The target is an XRE family transcriptional regulator from Collinsella, possibly a single domain of it, and the binder is a nanobody.

Target sequence: MDERAKQILGRRVEETRRDLGISKVDFCVATGISRPYLDRIEDGTANFTLKVLFKIAPALGMTVSELLEGIE

Starting nanobody: EVQLVESGGGVVQPGGSLRLSCAASGFTISSYTLYWYRQAAGIERELIASINKDGEIFYVDSVKGRFTISRDNSENTMYLQMNSLRAEDTGLYYCARRDRRYGGGRRTVGYWGQGTLVTVSS

Backbone model:
């Protein structure tokens, strides 16, 4: 996953989470990911695994396909 | 035109159950993520549950294990089964539909129902 893709995906995660009204703490509790990892995801500096995508997409109201839409 | 109409609200005692319905028209419910929000008096609406187009479900921690979201695609209707109700569950319950799949328009939730009132009182 290139740097542009990580930045787009990280912004999408942050914007969607905030727009739905989910705090970082609640998001981590619901998804099982650590707070430092969520911070890196939203900053656009984390590498995503397929396993992590399947953990976070439902909490955002998305399928993994939707979460990745428009990212090459 | 997109419409969402909630029903099934009422007055129940603590520990009781209610089933809310959200009848949708103007779109196919299996094509979009649907949400349940609730709003207590004087407080902002809070997300409580969602179901995406693949049927994957999210609950906030305060309702997990007590509330069940589901949908019936043949009736174009979403449901919220609420069990073990508590006084803090009192409020207006709204169904809502996702507006966009990702960031272009910046609004995640674009369509709202009118709300149905749930009162949990002793």
């Amino acid at each position: 996953m290139d740097e542009r893709a990580k930045q787009i995906l990280g912004r999408r995660v942050e914007e969607t989470r905030r727009d739905l009204g989910i705090s970082k703490v609640d998001f981590c509790v619901a998804t099982g990911i650590s707070r430092p990892y969520l911070d890196r995801i939203e900053d656009g500096t984390a590498n995503f695994t397929l396993k992590v995508l399947f953990k976070i997409a439902p909490a955002l109201g998305m399928t993994v396909s939707e979460l990745l839409e428009g990212i090459e | 035109e997109v419409q969402l109409v909630e029903s099934g609200g009422g007055v129940v005692q603590p520990g009781g159950s209610l089933r809310l319905s959200c009848a949708a028209s103007g779109f196919t419910i299996s094509s979009y993520t649907l949400y349940w929000y609730r709003q207590a008096a004087g407080i902002e609406r809070e997300l409580i549950a969602s179901i995406n187009k693949d049927g994957e479900i999210f609950y906030v921690d305060s309702v997990k294990g007590r509330f069940t979201i589901s949908r019936d695609n043949s009736e174009n209707t979403m449901y919220l089964q609420m069990n073990s109700l508590r006084a803090e569950d009192t409020g207006l319950y709204y169904c809502a539909r996702r507006d966009r799949r990702y960031g272009g328009g910046r609004r995640t939730v674009g369509y709202w129902g009118q709300g149905t009132l749930v009162t949990v009182s002793s």

The site combines the target's helical residues Asp19, Leu20, Ala30, Pro58, Ala59 and Glu66 with its loop residues Ile22, Gly61, Met62 and Thr63. It offers nonpolar side chains and exposed backbone, flanked by acidic groups. All structures and binding outcomes here are computed rather than measured.

Each step makes replacements in the template, meaning the best design so far, and is compared with it. Numbering is sequential along each chain and follows no antibody scheme.

## Step 1: Gly104Leu

The Gly104Leu variant is predicted to bind about as strongly as the template. Neither glycine nor leucine at this CDR3 position keeps a lasting contact with the target, so the added side chain apparently has nothing to settle against. The template is unchanged.

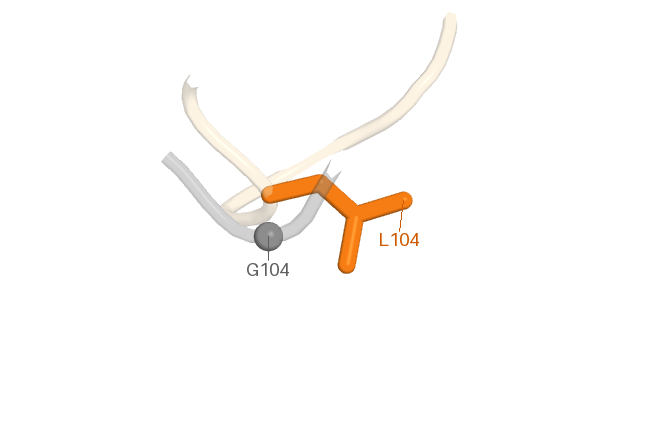
Gly104Leu, with the old residue gray and the new one orange; target residues, blue in other close-ups, are too distant to be drawn. Dashes in these pictures mark polar contacts in a single prediction; the text follows the consensus of the predictions, so the two can differ.

## Step 2: Tyr35Trp/Ile57Tyr

Following Tyr35Trp/Ile57Tyr, predicted affinity stays near that of the template. In CDR1, tryptophan rests on target Leu20 as tyrosine does, while CDR2 residue 57 only grazes target Pro58 in either form. Binder Phe58 picks up a contact with that proline, without evident benefit. Neither replacement is kept.

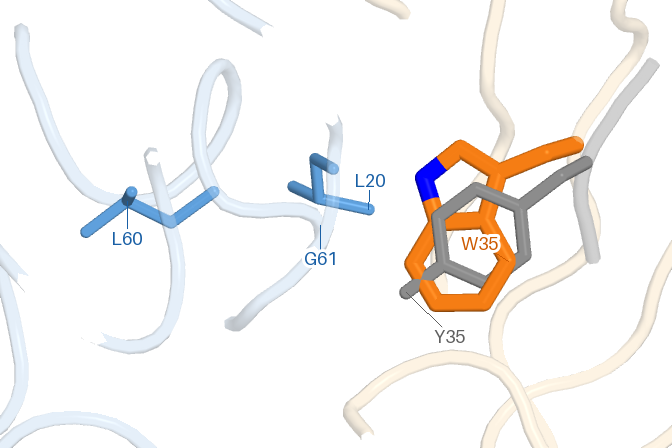
Tyr35Trp beside target Leu20, Leu60 and Gly61.

## Step 3: Arg98Tyr

If Arg98Tyr is made, the nanobody is expected to bind worse. Arg98 in CDR3 lies against target Met62, and a rigid ring may fit that space less well than a flexible chain. The variant cannot be placed reliably on the target, so its contacts are unknown. Arg98 stays.

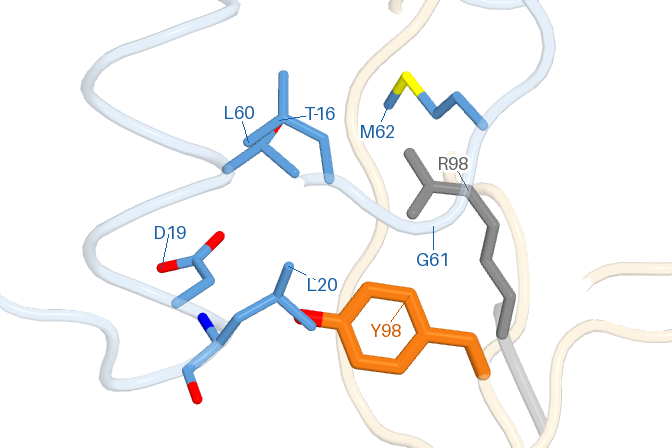
Arg98Tyr among target residues including Asp19, Leu60 and Met62.

## Step 4: Arg107Ile

The computed outcome of Arg107Ile is a loss of binding. Arg107 in CDR3 only brushes target Asp19, and the variant has no dependable binding geometry. So faint a contact does not explain the loss. The replacement is dropped.

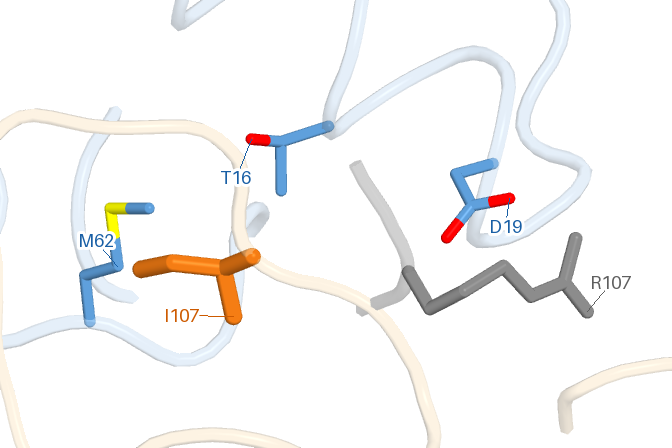
Arg107Ile laid onto the template's pose, near target Thr16, Asp19 and Met62.

## Step 5: Asn52Leu/Phe58Leu

For Asn52Leu/Phe58Leu, the predicted verdict is a large loss. In the template's CDR2, Asn52 touches target Met62 and hydrogen-bonds to its backbone, while Phe58 covers target Ile22, Ala30 and Ala59. Leucine supplies neither the amide nor the broad ring, and no convincing complex emerges. Either replacement could be responsible, and both are discarded.

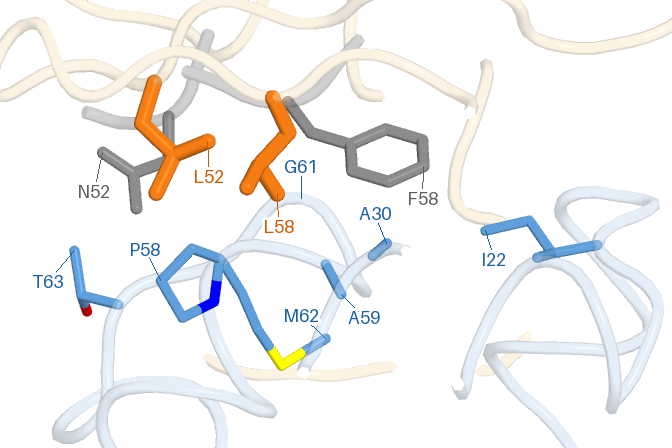
Asn52Leu/Phe58Leu with target residues including Ile22, Ala30, Ala59 and Met62.

## Step 6: Phe58Gln

In the Phe58Gln variant, modelled recognition of the target is far poorer than in the template. Its placement is uncertain, but this single replacement isolates the importance of Phe58. A polar amide is probably a poor partner for the nonpolar patch of target Ile22, Ala30 and Ala59. Phenylalanine is retained.

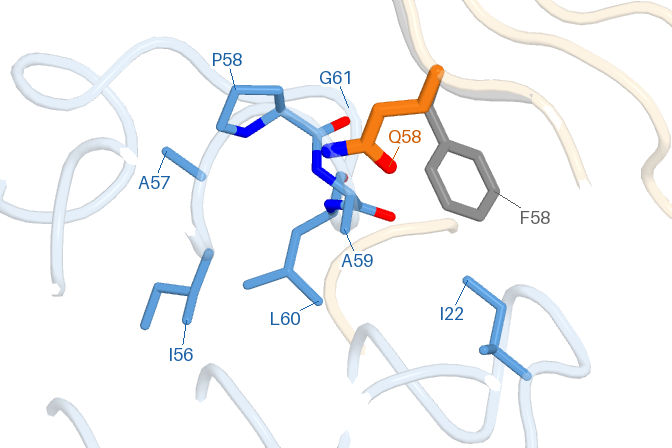
Phe58Gln overlaid on the template's pose, near target Ile22, Pro58 and Ala59.

## Step 7: Asn52Lys/Thr108Ser

It seems from the prediction that Asn52Lys/Thr108Ser binds far less strongly than the template. Thr108 in CDR3 hydrogen-bonds to target Asp19 through both backbone and side chain, and sits against target Asp19 and Leu20. Serine lacks its methyl group, while lysine puts a long, charged chain in place of the compact Asn52. With no trustworthy pose, the two effects cannot be separated, and neither replacement is kept.

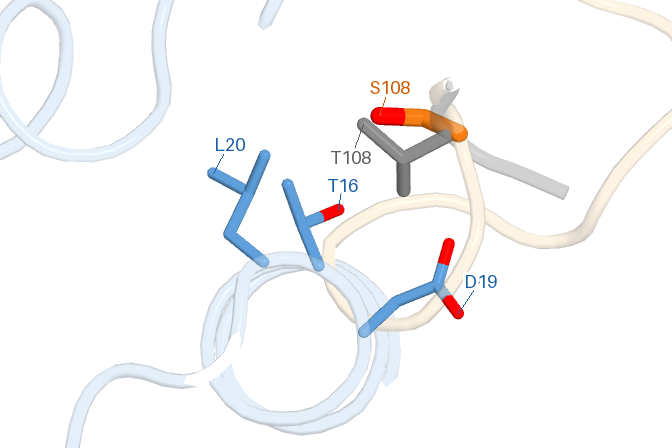
Thr108Ser laid onto the template's pose, with target Thr16, Asp19 and Leu20.

## Step 8: Asn52Met/Ile57Val

Predicted affinity following Asn52Met/Ile57Val falls sharply from that of the template. The variant's orientation is unresolved. Methionine cannot reproduce the amide's hydrogen bond to the backbone of target Met62, which is a plausible cause, though shortening the binder's peripheral Ile57 may also matter. The template stands.

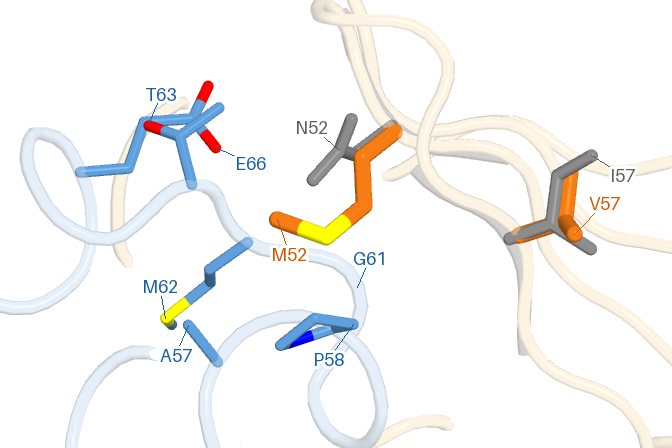
Asn52Met/Ile57Val overlaid on the template's pose, near target Pro58, Gly61 and Met62.

## Step 9: Lys53His/Phe58Tyr

If Lys53His/Phe58Tyr is made, binding is expected to be much worse. Lys53 in CDR2 lies along target Thr63 and Glu66 and forms a salt bridge with the latter. Histidine is shorter and mostly neutral, and tyrosine would bring a hydroxyl to the nonpolar patch beneath binder Phe58. Either might hurt, but there is no reliable complex to inspect. Both are dropped.

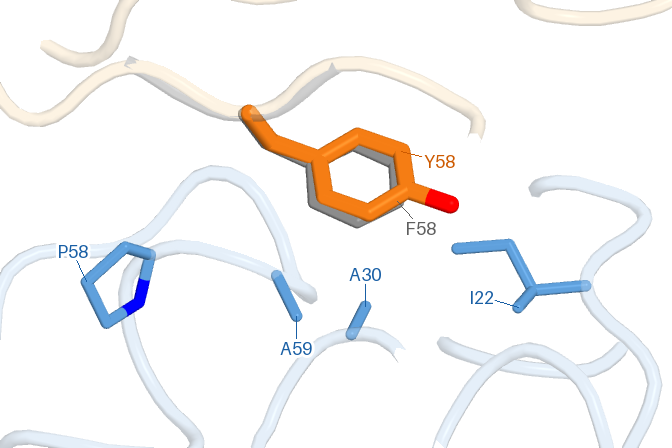
Phe58Tyr laid onto the template's pose, with target Ile22, Ala30, Pro58 and Ala59.

## Step 10: Lys53Pro/Arg101Tyr

The modelled outcome of Lys53Pro/Arg101Tyr is a large loss of binding. Proline removes the charge that pairs with target Glu66 and may distort CDR2. Binder Arg101 has no persistent target contact, although an effect of tyrosine there cannot be excluded. The variant finds no clear position on the target and is set aside.

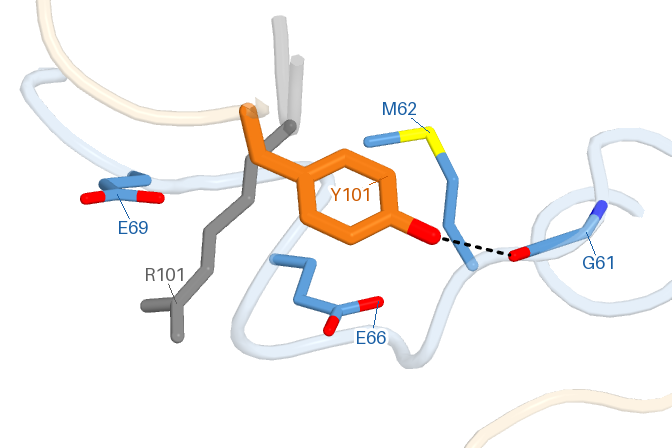
Arg101Tyr with target Gly61, Met62, Glu66 and Glu69.

## Step 11: Lys53Asn/Ile57Trp

For Lys53Asn/Ile57Trp, the computed verdict is a large loss. Asparagine cannot form a salt bridge with target Glu66, and tryptophan adds bulk near target Pro58. The new contacts are uncertain, and the template is kept. Three poor variants now share the removal of Lys53, which suggests that it matters, although none changes it alone.

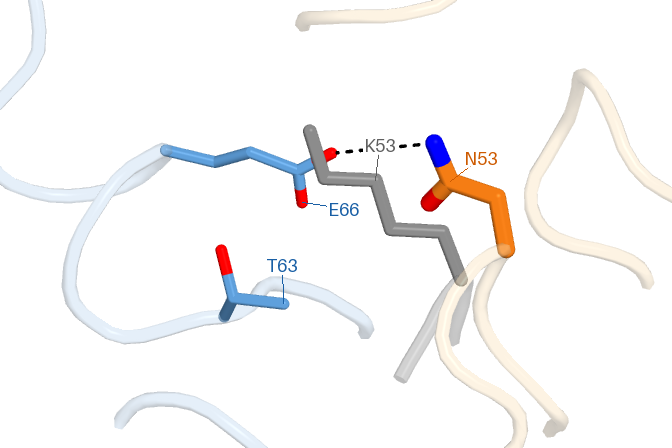
Lys53Asn beside target Thr63 and Glu66.

## Step 12: Thr108Val

In the Thr108Val variant, predicted recognition improves over the template. Valine gives up the side-chain hydrogen bond to target Asp19 but keeps the backbone one, along with the packing against target Asp19 and Leu20. Binder Arg98 also gains a hydrogen bond to the backbone of target Leu60.

Valine has nearly the shape of threonine, with a methyl in place of the hydroxyl. It probably suits the neighbouring target leucine better and costs less to remove from water. This variant becomes the template.

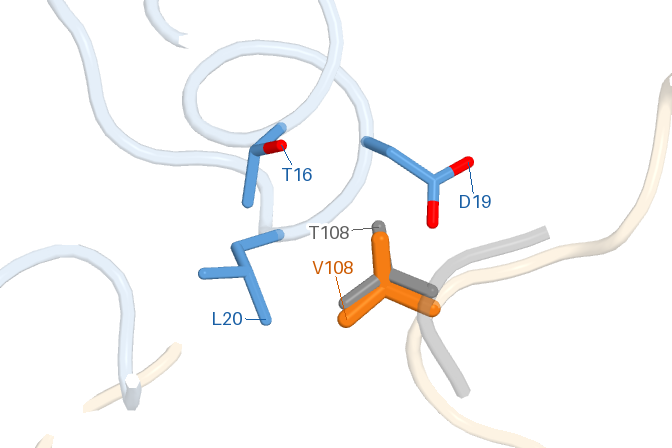
Thr108Val with target Thr16, Asp19 and Leu20.

## Step 13: Asp54Ile/Arg101Ala

The Asp54Ile/Arg101Ala variant is predicted to bind more strongly than the template. CDR2 residue 54 leans on target Thr63 before and after, while CDR3 residue 101 has no stable target partner in either form. Isoleucine may pack better on the threonine, and it removes a negative charge from a loop that faces target Glu66. The replacements are not tested separately, so neither gets sole credit. Both enter the template.

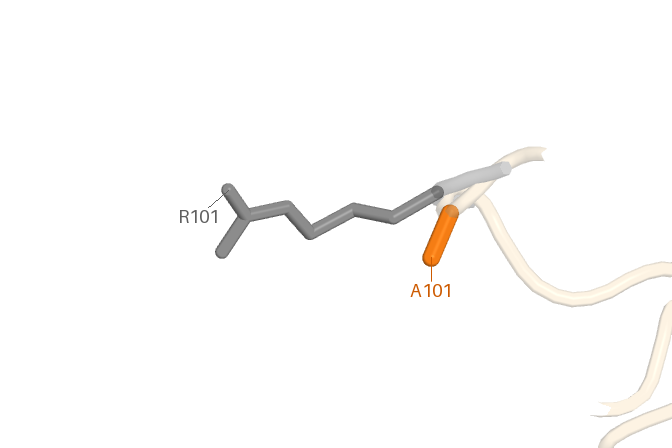
Arg101Ala, with no target residue near enough to be drawn.

## Step 14: Thr33Ala/Gly104Leu

Following Thr33Ala/Gly104Leu, computed affinity increases over the template. In CDR1, alanine loses threonine's hydrogen bond to the backbone of target Gly61 but still touches that residue. Relative to the current template, binder Asn52 gains packing against target Gly61 and Met62. Binder Gly104 skims target Glu15, whereas Leu104 holds no lasting contact.

A smaller residue 33 may let the nanobody sit closer to the target loop. The neutral result for Gly104Leu in step 1 fits this reading, though it comes from a different template. Both replacements are carried forward.

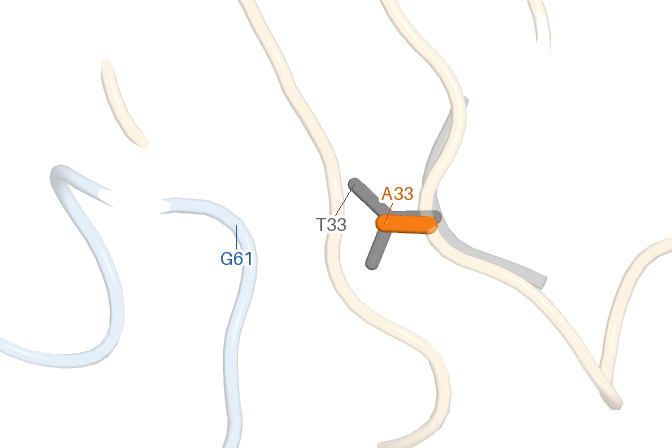
Thr33Ala beside target Gly61.

## Step 15: Asn52Arg/Val108Thr

If Asn52Arg/Val108Thr is made, the nanobody is expected to bind far worse. Arginine is probably too large for the place where Asn52 meets target Gly61 and Met62. Val108, which by now touches target Thr16 as well as Asp19 and Leu20, reverts to the residue less favored in step 12. Both may contribute, but the variant cannot be positioned with confidence. The template is unchanged.

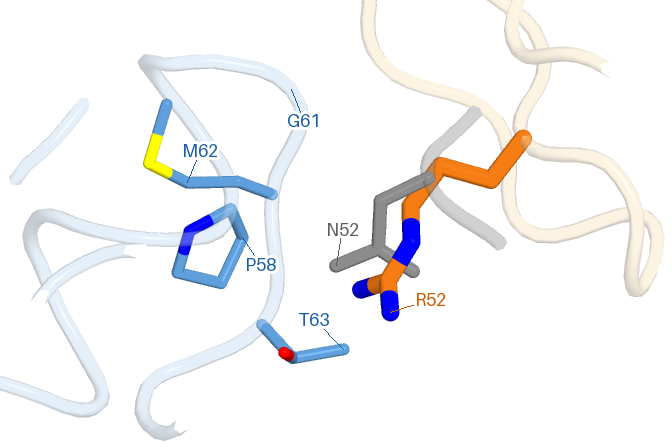
Asn52Arg with target Pro58, Gly61, Met62 and Thr63.

## Step 16: Glu56Arg/Arg98Lys

The predicted outcome of Glu56Arg/Arg98Lys is a large loss of binding. CDR2 residue 56 rests on target Pro58 with either charge. Arg98 hydrogen-bonds to the backbone of target Leu60 and touches target Met62, whereas Lys98 turns to target Asp19, forming a salt bridge and a hydrogen bond to its backbone.

Binder Tyr35 gains contacts with target Leu60 and Gly61, and binder Arg100 with target Thr16. However, binder Val108 loses its backbone hydrogen bond to target Asp19 and its packing on target Leu20. The new salt bridge may come at the expense of a better arrangement, though the charge reversal at 56 could also cost. Neither replacement is kept.

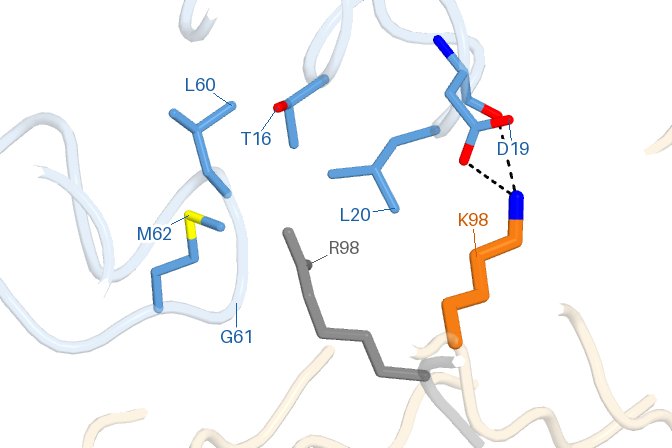
Arg98Lys among target residues including Asp19, Leu20, Leu60 and Met62.

## Step 17: Tyr35Glu

For Tyr35Glu, the modelled verdict is a large loss. Tyr35 lies against target Leu20, and the glutamate variant yields no credible complex. Since tryptophan is tolerated in step 2, this position likely needs a broad, mostly nonpolar surface that a carboxylate cannot provide. Tyr35 stays.

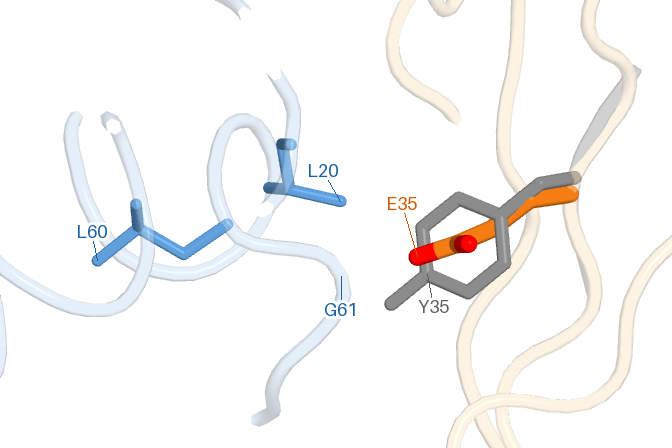
Tyr35Glu beside target Leu20, Leu60 and Gly61.

## Step 18: Arg107Leu

In the Arg107Leu variant, predicted recognition is about equal to that of the template. Where arginine hardly reaches target Asp19, leucine makes a backbone hydrogen bond to it and contacts target Leu20. Binder Tyr35 gains contact with target Gly61, but binder Val108 loses target Leu20, so the changes may cancel. The contacts do not explain why isoleucine fares worse on the earlier template in step 4. Arg107 is retained.

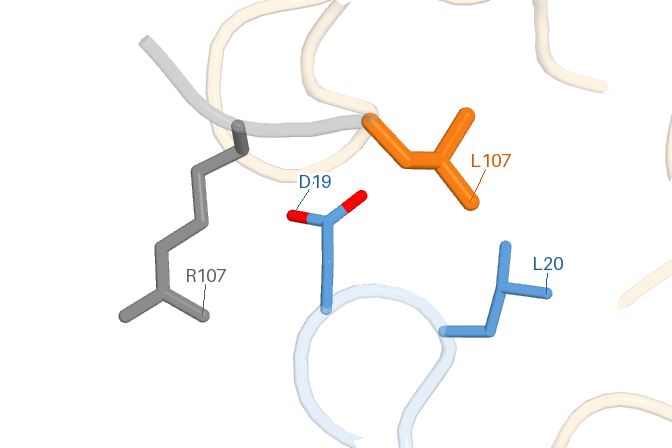
Arg107Leu with the template laid onto the variant's pose, near target Asp19 and Leu20.

## Step 19: Asn52Tyr/Phe58Ile

It seems from the prediction that Asn52Tyr/Phe58Ile binds far less strongly than the template. No well-defined pose results. Tyrosine may crowd target Gly61 and Met62, and isoleucine may cover target Ile22, Ala30 and Ala59 less fully than a flat ring does. Both are discarded.

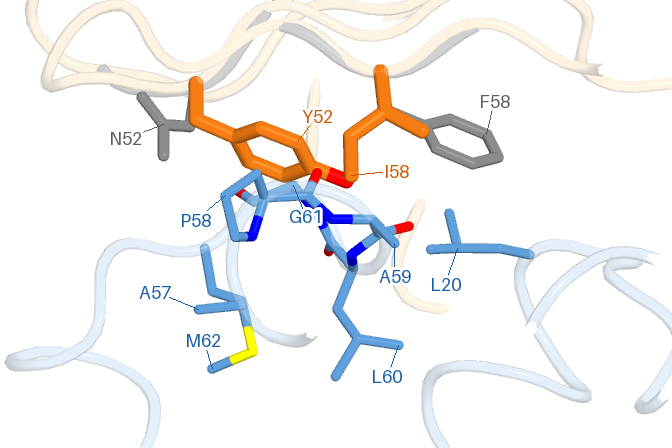
Asn52Tyr/Phe58Ile overlaid on the template's pose, near target Pro58, Ala59, Gly61 and Met62.

## The resulting design

The best design overall is the template from step 14, which carries Thr33Ala/Asp54Ile/Arg101Ala/Gly104Leu/Thr108Val. It is predicted to bind far better than the start, and its interface is modelled with confidence.

Final sequence: EVQLVESGGGVVQPGGSLRLSCAASGFTISSYALYWYRQAAGIERELIASINKIGEIFYVDSVKGRFTISRDNSENTMYLQMNSLRAEDTGLYYCARRDRAYGLGRRVVGYWGQGTLVTVSS

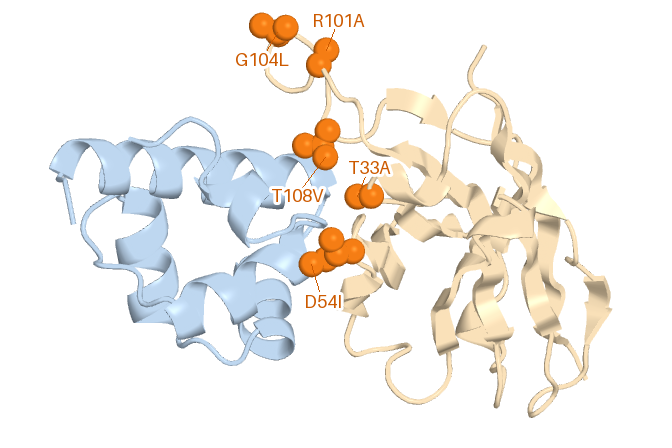
The whole final complex, with the target pale blue, the binder pale orange and the side chains that differ from the start as orange spheres.

## What this target wants

The predictions favor a CDR2 with phenylalanine at 58 over target Ile22, Ala30 and Ala59. They also point to a compact amide at 52 for the backbone of target Met62 and a positive lysine at 53 for target Glu66, although those two positions are only ever changed alongside others. Arginine is favored at binder position 98, against target Leu60 and Met62.

Around target Leu20, the favored binder has an aromatic residue at 35 and valine at 108, whose backbone hydrogen-bonds to target Asp19. A small residue at 33 facing target Gly61 and a nonpolar one at 54 facing target Thr63 are supported by paired replacements. Framework residues Tyr37, Leu47 and Asp61 meet target Leu20, Ile22 and Val29 respectively, but their preferences are untested.

The predictions argue against glutamine at binder position 58, an acid at 35, tyrosine at 98, larger or nonpolar residues at 52, and removing the charge at 53. They do not reward polar contacts for their own sake: the best design gives up threonine hydrogen bonds at 33 and 108 and keeps close nonpolar packing at both.